# Nanobody substitutions at a mixed polar and nonpolar site on an Escherichia coli oxidoreductase

The site on this NAD(P)-dependent oxidoreductase from Escherichia coli posed a problem of mixed chemistry. Helices presented methionines beside acidic residues, while nearby strands and loops offered basic side chains and backbone groups. A nanobody had to cover greasy surface without leaving buried polar atoms unpaired. All structures and outcomes here were computed, with a model's assessment of the interface taking the place of an assay.

Target sequence: GYWGESHGCELQGKRIGLVGYGNIGKILAKRLSGFDVELLAFDKQPDYQVADKAGVQFVSIEDIFMQSHVIIVLLPFSSGLENFISHKYLSMMRNGALIINVARGKLLD

Starting nanobody: QVQLVESGGGLVQAGGSLRLSCAASGSISGIDTMGWYRQAPGKQRELVAAINNRGNILYADSVKGRFTLSRDNAKNTVYLQMNSLKPEDTAVYYCNVTTWRIYWGQGTQVTVSS

Folding the sequences together gives this model.
Amino acid sequence: GYWGESHGCELQGKRIGLVGYGNIGKILAKRLSGFDVELLAFDKQPDYQVADKAGVQFVSIEDIFMQSHVIIVLLPFSSGLENFISHKYLSMMRNGALIINVARGKLLD
Amino acid sequence: QVQLVESGGGLVQAGGSLRLSCAASGSISGIDTMGWYRQAPGKQRELVAAINNRGNILYADSVKGRFTLSRDNAKNTVYLQMNSLKPEDTAVYYCNVTTWRIYWGQGTQVTVSS
Repeated sequence: GYWGESHGCELQGKRIGLVGYGNIGKILAKRLSGFDVELLAFDKQPDYQVADKAGVQFVSIEDIFMQSHVIIVLLPFSSGLENFISHKYLSMMRNGALIINVARGKLLD
Repeated sequence: QVQLVESGGGLVQAGGSLRLSCAASGSISGIDTMGWYRQAPGKQRELVAAINNRGNILYADSVKGRFTLSRDNAKNTVYLQMNSLKPEDTAVYYCNVTTWRIYWGQGTQVTVSS
């Protein structure tokens, strides 16, 4: 189908890093597993059995930021979590890497 | 396309040293990150050391102070000097190169005997 490797799909051959491997992360990883991508995840309580079925490898947060083409943040936004994604990690990102923050429902200014 | 040539693995006694190398060739203008991962039997693959275009170097905590990553930009080659080797370092070591795509080496076995 359209989600194949032909036109406009820039995910083929890419590394996608998931920050958070809870319910949303697991659903997303399952859907992404059909796209010929390498899936990495960081979670404080890794669910290895579910991850193995989805082809997800658990790595350090530093590894996600340094190696991923796309970083998807699935942790709830808060001031503590803001400090968690610090200048250190951002400085490690590859040029052109994309950060997508999905945990927007409880965003506070 | 990027081709990776790994070398330097082998069998060594605890406390010994090995030096791994990985040379990248082909479409190399887009290389962003070069480094090494390892995988022991029954474990997930883990980062050992990596360097990016900005000179940031990341080491796994388990190898800091014992392993040194360096690169030769002219040859697009990364080297991993592994000193004070322990049996826990026994694994297949994989070169990893990231461009717009991910490239993995075939892996080289490092075995550290007690």

Residues were numbered sequentially along each chain, without an antibody numbering scheme. In the starting model, binder CDR1 formed a salt bridge with target Arg94, CDR2 reached target Met66 and the stretch from Ser91 to Asn95, and CDR3 lay along target Gly13 to Arg15 and His69. Each round placed one or more substitutions in the parent, the best binder design up to that point.

## Round 1: p.Trp100Gln

Computationally, the binder carrying p.Trp100Gln bound unfavorably compared with the parent. In CDR3, Trp100 had made backbone hydrogen bonds to target Lys14 and His69. Glutamine could in principle make the same bonds, yet the variant had no reliable pose. The indole may therefore have helped to seat the loop. The starting design remained the parent.

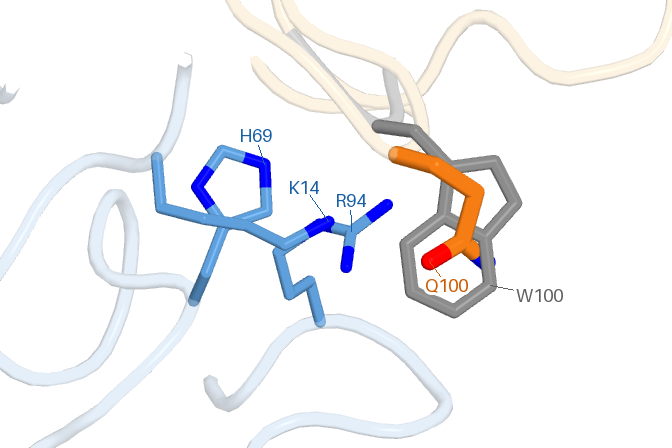
The p.Trp100Gln substitution near target Lys14, His69 and Arg94, with the old side chain in gray, the new one in orange and target residues in blue. The close-ups each come from a single predicted structure, whose polar contacts are dashed; the description keeps to bonds found in a majority of the models.

## Round 2: p.Thr33Trp

Upon p.Thr33Trp, the complex was predicted to form more readily. Thr33 in CDR1 had only grazed target Met66. Tryptophan packed against both Met66 and Met92 and hydrogen-bonded to the Met92 backbone. Its broad ring and NH donor plausibly suited a patch where methionines lay beside a backbone carbonyl.

The pose also shifted. Binder Asn52 left Met66 and moved its hydrogen bond from the backbone of Met92 to that of Ser91. Binder Leu47 gained packing on Met66, Trp100 gained a backbone hydrogen bond to target Arg15, and Arg45 lost its salt bridge with target Glu38. This variant became the parent.

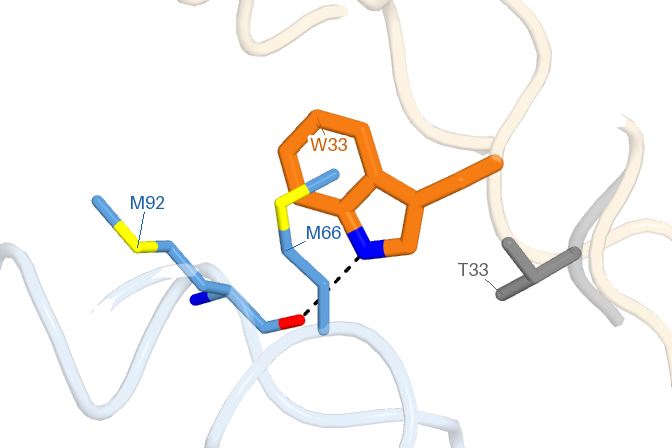
The p.Thr33Trp substitution beside target Met66 and Met92.

## Round 3: p.Asn52Asp/p.Arg54Leu

The complex bearing p.Asn52Asp/p.Arg54Leu was predicted to be much looser than the parent's. In CDR2, Asn52 had hydrogen-bonded to the backbone of target Ser91, and Arg54 to the Ser91 and Met93 backbones and to Asn95. The variant could not be placed with confidence. Both substitutions removed side-chain donors, a likely cost opposite backbone carbonyls, but this round could not separate their effects. Neither was kept.

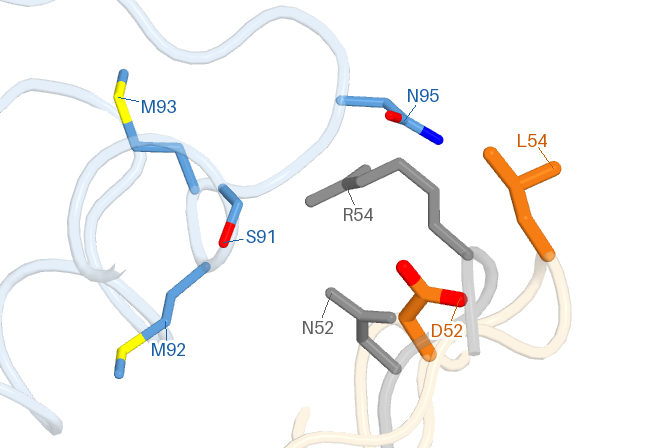
The p.Asn52Asp/p.Arg54Leu substitutions near target Ser91, Met92, Met93 and Asn95.

## Round 4: p.Asn56Val/p.Leu58Val

Relative to the parent, p.Asn56Val/p.Leu58Val made the nanobody a better predicted binder. Both positions lay in CDR2. Asn56 had hydrogen-bonded to the target Ser91 backbone, which Val56 merely brushed. Leu58 had packed on target Met66 and Met92, whereas Val58 retained only Met92. These reduced contacts did not explain the gain, although β-branched residues may have favored the local strand conformation. Both substitutions were carried forward.

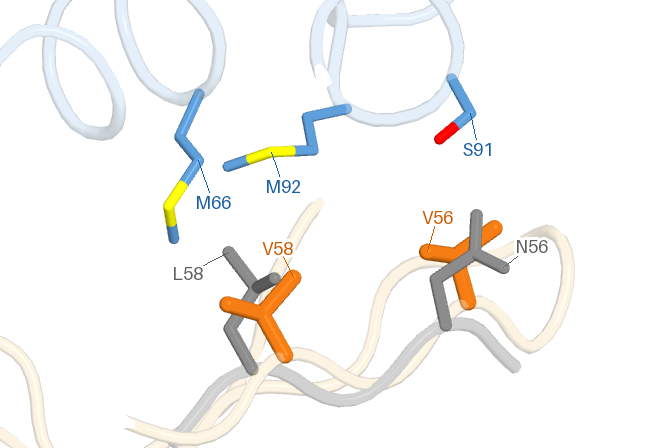
The p.Asn56Val/p.Leu58Val substitutions near target Met66, Ser91 and Met92.

## Round 5: p.Ala50Trp/p.Trp100His

In the model, the binder carrying p.Ala50Trp/p.Trp100His bound far less favorably than the parent. Ala50 in CDR2 had made slight contact with target Met66. Trp100 had packed on target Lys14 and His69, with backbone hydrogen bonds to Arg15 and His69. No dependable pose emerged. Added bulk at position 50, a smaller ring at position 100, or both could have been responsible, and the pair was discarded.

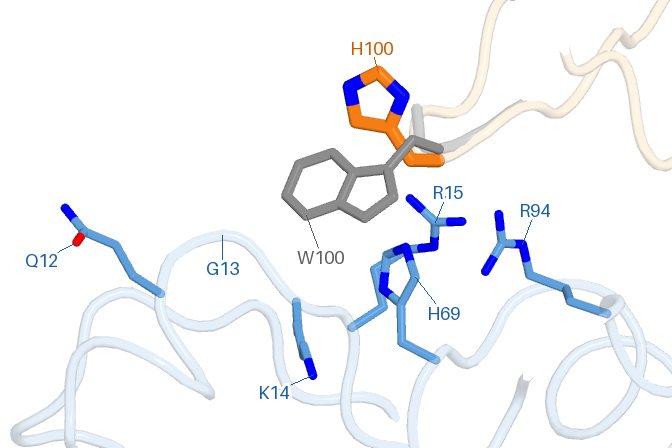
The p.Trp100His substitution, overlaid on the parent's pose, near target Gln12 to Arg15, His69 and Arg94.

## Round 6: p.Trp33Phe

With p.Trp33Phe, the complex was predicted to form much less readily. Trp33 had covered target Met66 and Met92 and bonded to the Met92 backbone, whereas the phenylalanine variant found no convincing position. Aromatic character alone was apparently insufficient, perhaps because phenylalanine lacked both the reach and the NH of the indole. Trp33 was retained.

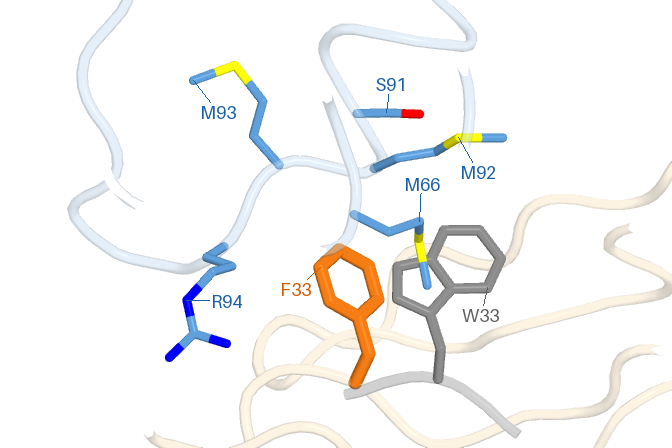
The p.Trp33Phe substitution near target Met66 and Ser91 to Arg94.

## Round 7: p.Ala50Val

The complex bearing p.Ala50Val was likely far looser than the parent's, according to the prediction. Alanine had scarcely touched target Met66, and valine left the pose unresolved. That a modest enlargement cost so much suggested little spare room at this position, consistent with round 5. The parent was unchanged.

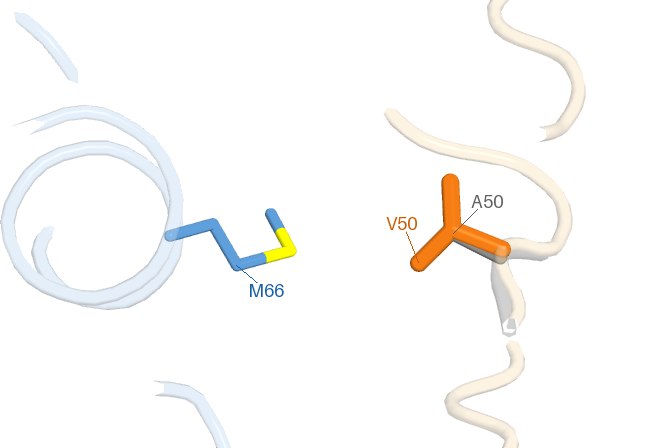
The p.Ala50Val substitution beside target Met66.

## Round 8: p.Asn52Asp/p.Arg101Tyr

Compared with the parent, p.Asn52Asp/p.Arg101Tyr made the nanobody a much poorer predicted binder. Asn52 had bonded to the target Ser91 backbone, while Arg101 in CDR3 had only skimmed target Arg15. No trustworthy pose was obtained. Loss of the Asn52 donor was a plausible cause, but the share due to tyrosine was unknown. Both substitutions were dropped.

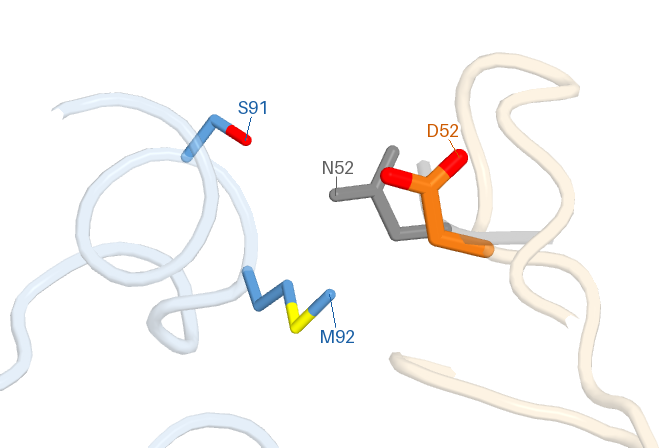
The p.Asn52Asp substitution near target Ser91 and Met92.

## Round 9: p.Val58Leu/p.Trp100Pro

Computationally, the binder carrying p.Val58Leu/p.Trp100Pro bound very unfavorably compared with the parent. Leu58 kept the packing on target Met92 and added Glu62. Pro100 lost tryptophan's packing on target Lys14 and His69 and its backbone hydrogen bonds, leaving light contact with Arg15, His69 and Arg94. Binder Asp32 also lost its packing and salt bridge with Arg94. Proline, with no backbone NH, may have disrupted CDR3, although its effect was not isolated. The pair was not adopted.

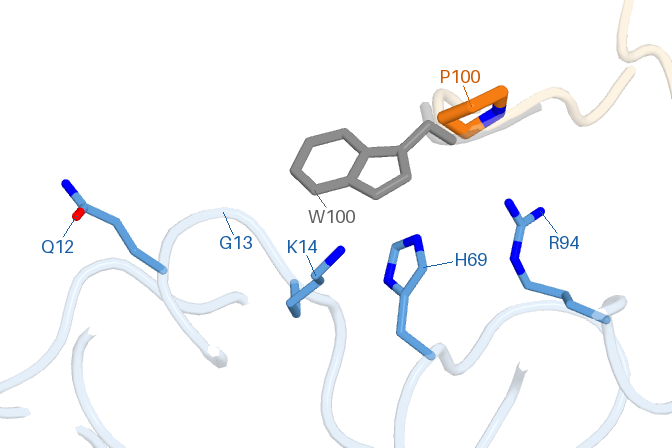
The p.Trp100Pro substitution near target Gln12, Gly13, Lys14, His69 and Arg94.

## Round 10: p.Asn52Asp

Upon p.Asn52Asp alone, the modelled complex formed far less readily. The parent's hydrogen bond to the target Ser91 backbone gave way to an indeterminate pose. Aspartate matched asparagine in size but would have presented a negative charge, and no donor, to a carbonyl oxygen. This substitution could by itself have accounted for rounds 3 and 8. Asn52 stayed.

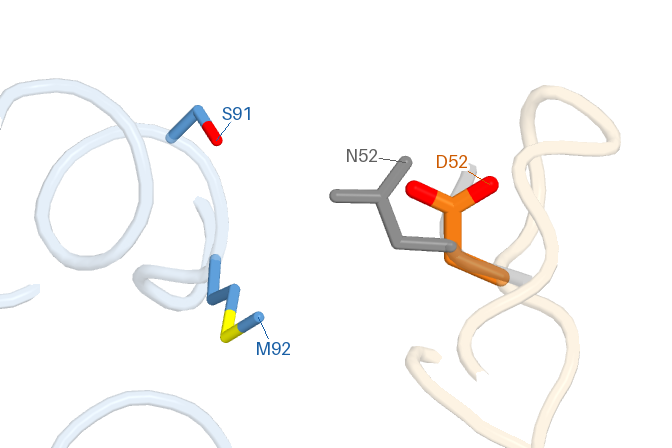
The p.Asn52Asp substitution with target Ser91 and Met92.

## Round 11: p.Trp100Ala

The complex bearing p.Trp100Ala was expected to be looser than the parent's. Alanine only brushed target Arg15, His69 and Arg94, losing the packing on Lys14 and His69 and the backbone hydrogen bonds. Binder Asp32 also stopped packing on Arg94. As with the other replacements here, the result suggested that the large ring held the CDR3 backbone against the target. Trp100 was kept.

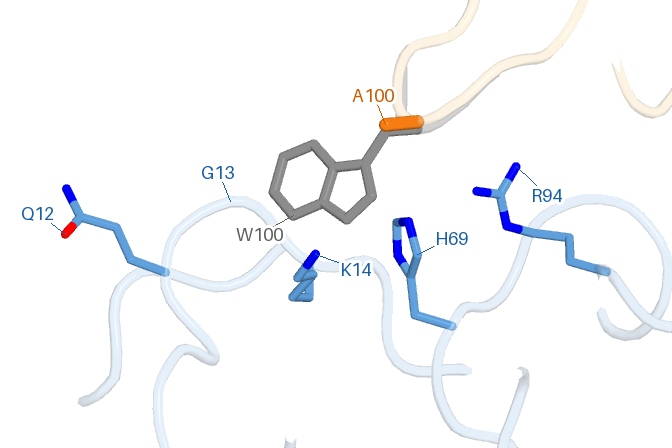
The p.Trp100Ala substitution near target Gln12, Gly13, Lys14, His69 and Arg94.

## Round 12: p.Val56His

Relative to the parent, p.Val56His made the nanobody a poorer predicted binder. Valine had lightly touched target Ser91, and histidine added only a glancing contact with Met92. These contacts offered no clear explanation, though a conformational preference for valine remained possible. Val56 was retained.

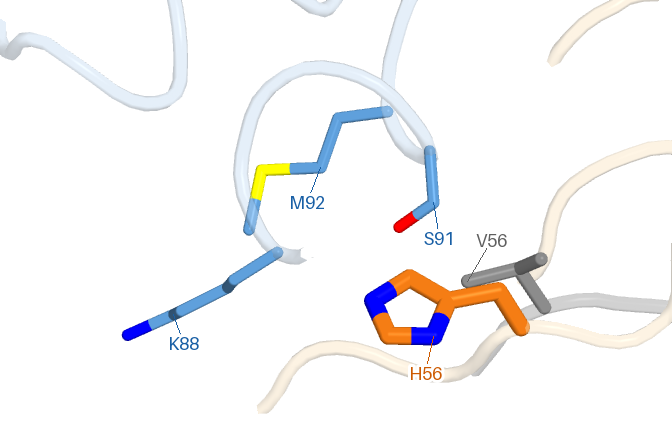
The p.Val56His substitution near target Lys88, Ser91 and Met92.

## Round 13: p.Trp33Gly

In the computed comparison, the binder carrying p.Trp33Gly bound much less favorably than the parent. Glycine removed the side chain that had spanned target Met66 and Met92 and bonded to the Met92 backbone, and no credible pose remained. Together with threonine and phenylalanine, it pointed to a specific preference for the indole. The substitution was discarded.

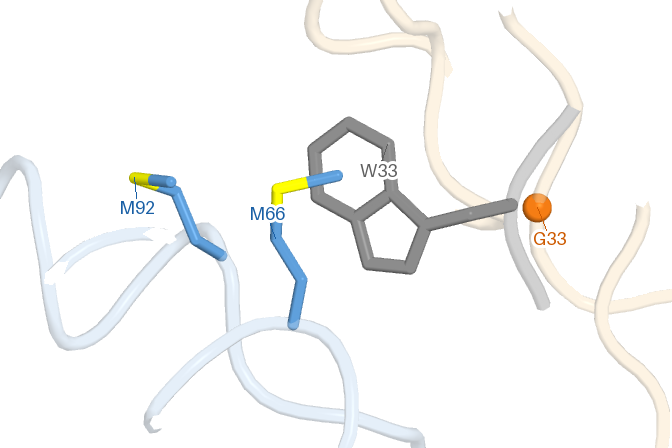
The p.Trp33Gly substitution, overlaid on the parent's pose, beside target Met66 and Met92.

## Round 14: p.Arg54Asp/p.Ile102Thr

With p.Arg54Asp/p.Ile102Thr, the complex was predicted to form far less readily. Arg54 had bonded to the target Ser91 and Met93 backbones, and Ile102 in CDR3 had packed on target Arg15 and Gln67. The variant's placement was uncertain. Aspartate could not donate to carbonyls and threonine offered less nonpolar surface, so either may have contributed. The parent stood.

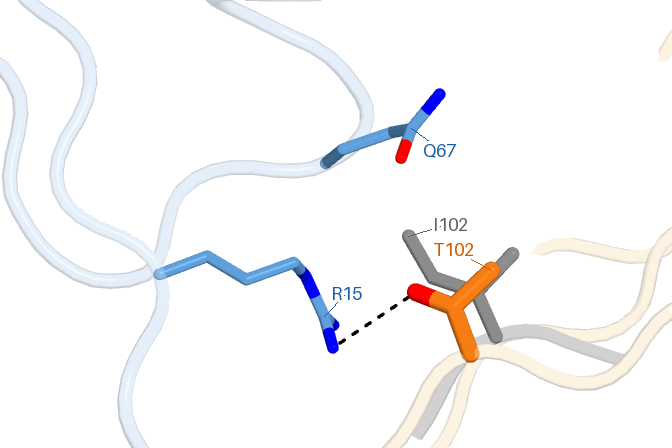
The p.Ile102Thr substitution near target Arg15 and Gln67.

## Round 15: p.Asp32Asn/p.Thr99Tyr

The complex bearing p.Asp32Asn/p.Thr99Tyr was predicted to be considerably looser than the parent's. Both original residues had engaged target Arg94: Asp32 in CDR1 through packing and a salt bridge, and Thr99 in CDR3 through a backbone hydrogen bond. The model yielded no reliable arrangement. Neutralizing the aspartate or crowding the site with tyrosine could each have disturbed this region. Neither substitution was carried forward.

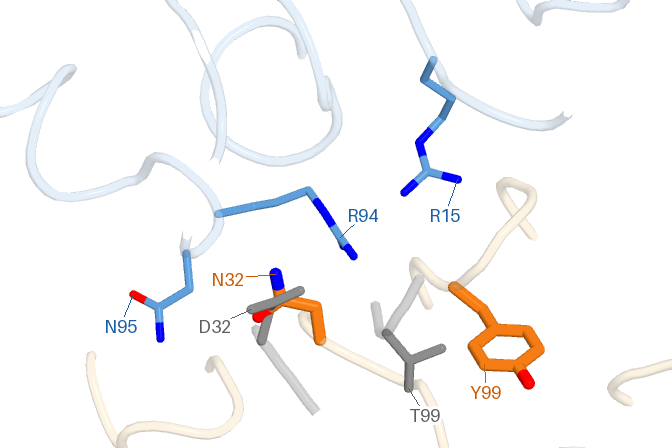
The p.Asp32Asn/p.Thr99Tyr substitutions near target Arg15, Arg94 and Asn95.

## Round 16: p.Ala50Phe/p.Thr99Leu

Against the parent, p.Ala50Phe/p.Thr99Leu made the nanobody a far poorer predicted binder. Phe50 packed on target Met66, which alanine had only grazed. Leu99 kept the backbone hydrogen bond to target Arg94 and added one to Arg15. However, binder Asp32 lost its packing and salt bridge with Arg94, and Asn52 lost its bond to target Ser91. Bulk at either position may have displaced these polar contacts, and the pair was set aside.

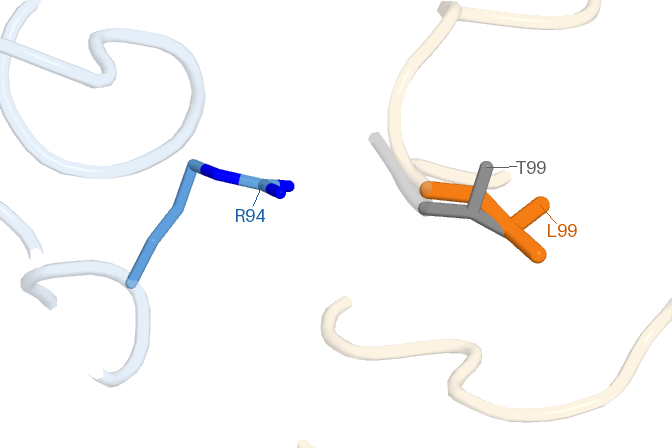
The p.Thr99Leu substitution beside target Arg94.

## Round 17: p.Thr98Ile

Computationally, the binder carrying p.Thr98Ile bound favorably compared with the parent. Thr98 in CDR3 had made only marginal contact with target Arg15, Met66 and Arg94, whereas isoleucine packed on Met66. Replacing the hydroxyl with an ethyl group preserved β-branching and probably gave the methionine a better nonpolar partner. This substitution was adopted.

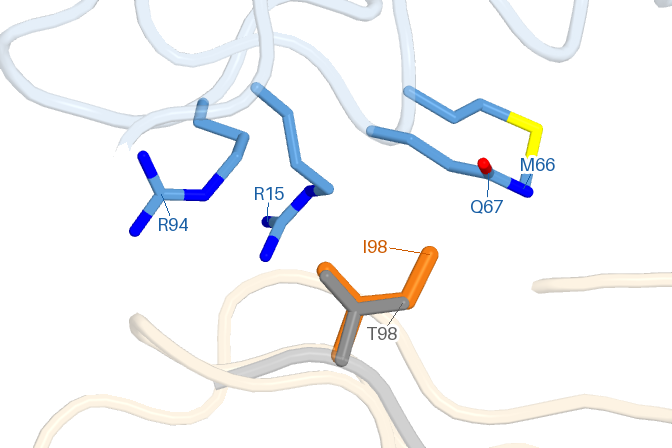
The p.Thr98Ile substitution near target Arg15, Met66, Gln67 and Arg94.

## The resulting design and the target's preferences

The best design carried p.Thr33Trp/p.Asn56Val/p.Leu58Val/p.Thr98Ile. It was predicted to bind far better than the starting nanobody, and its interface was modelled with moderate confidence.

Final nanobody: QVQLVESGGGLVQAGGSLRLSCAASGSISGIDWMGWYRQAPGKQRELVAAINNRGVIVYADSVKGRFTLSRDNAKNTVYLQMNSLKPEDTAVYYCNVITWRIYWGQGTQVTVSS

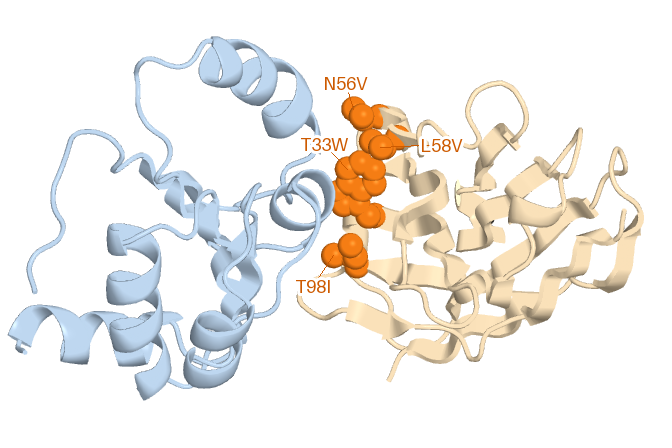
The whole final complex, with the target in pale blue, the binder in pale orange and side chains that differ from the start as orange spheres.

The predictions favored nonpolar cover for target Met66 and Met92. Binder Trp33 spanned both and supplied a hydrogen bond, Ile98 and framework Leu47 packed on Met66, and Val58 packed on Met92. Valines at 56 and 58 were favored as a pair.

Around this patch, the models favored donors at binder Asn52 and Arg54 for the target's Ser91 and Met93 backbones, and acidic Asp32 opposite target Arg94. In CDR3, the large ring of Trp100 lay against target Lys14 and His69, Thr99 bonded to Arg94 through its backbone, and Ile102 packed on Arg15 and Gln67. Framework Tyr37 hydrogen-bonded to target Asp63. Support for Asp32, Arg54, Thr99 and Ile102 came only from contacts and paired substitutions, and Tyr37 and Leu47 were never varied.

The predictions argued against smaller residues at binder positions 33 and 100, enlarging Ala50, aspartate at 52 and histidine at 56. They also disfavored added packing that came at the expense of the polar contacts with target Ser91 and Arg94.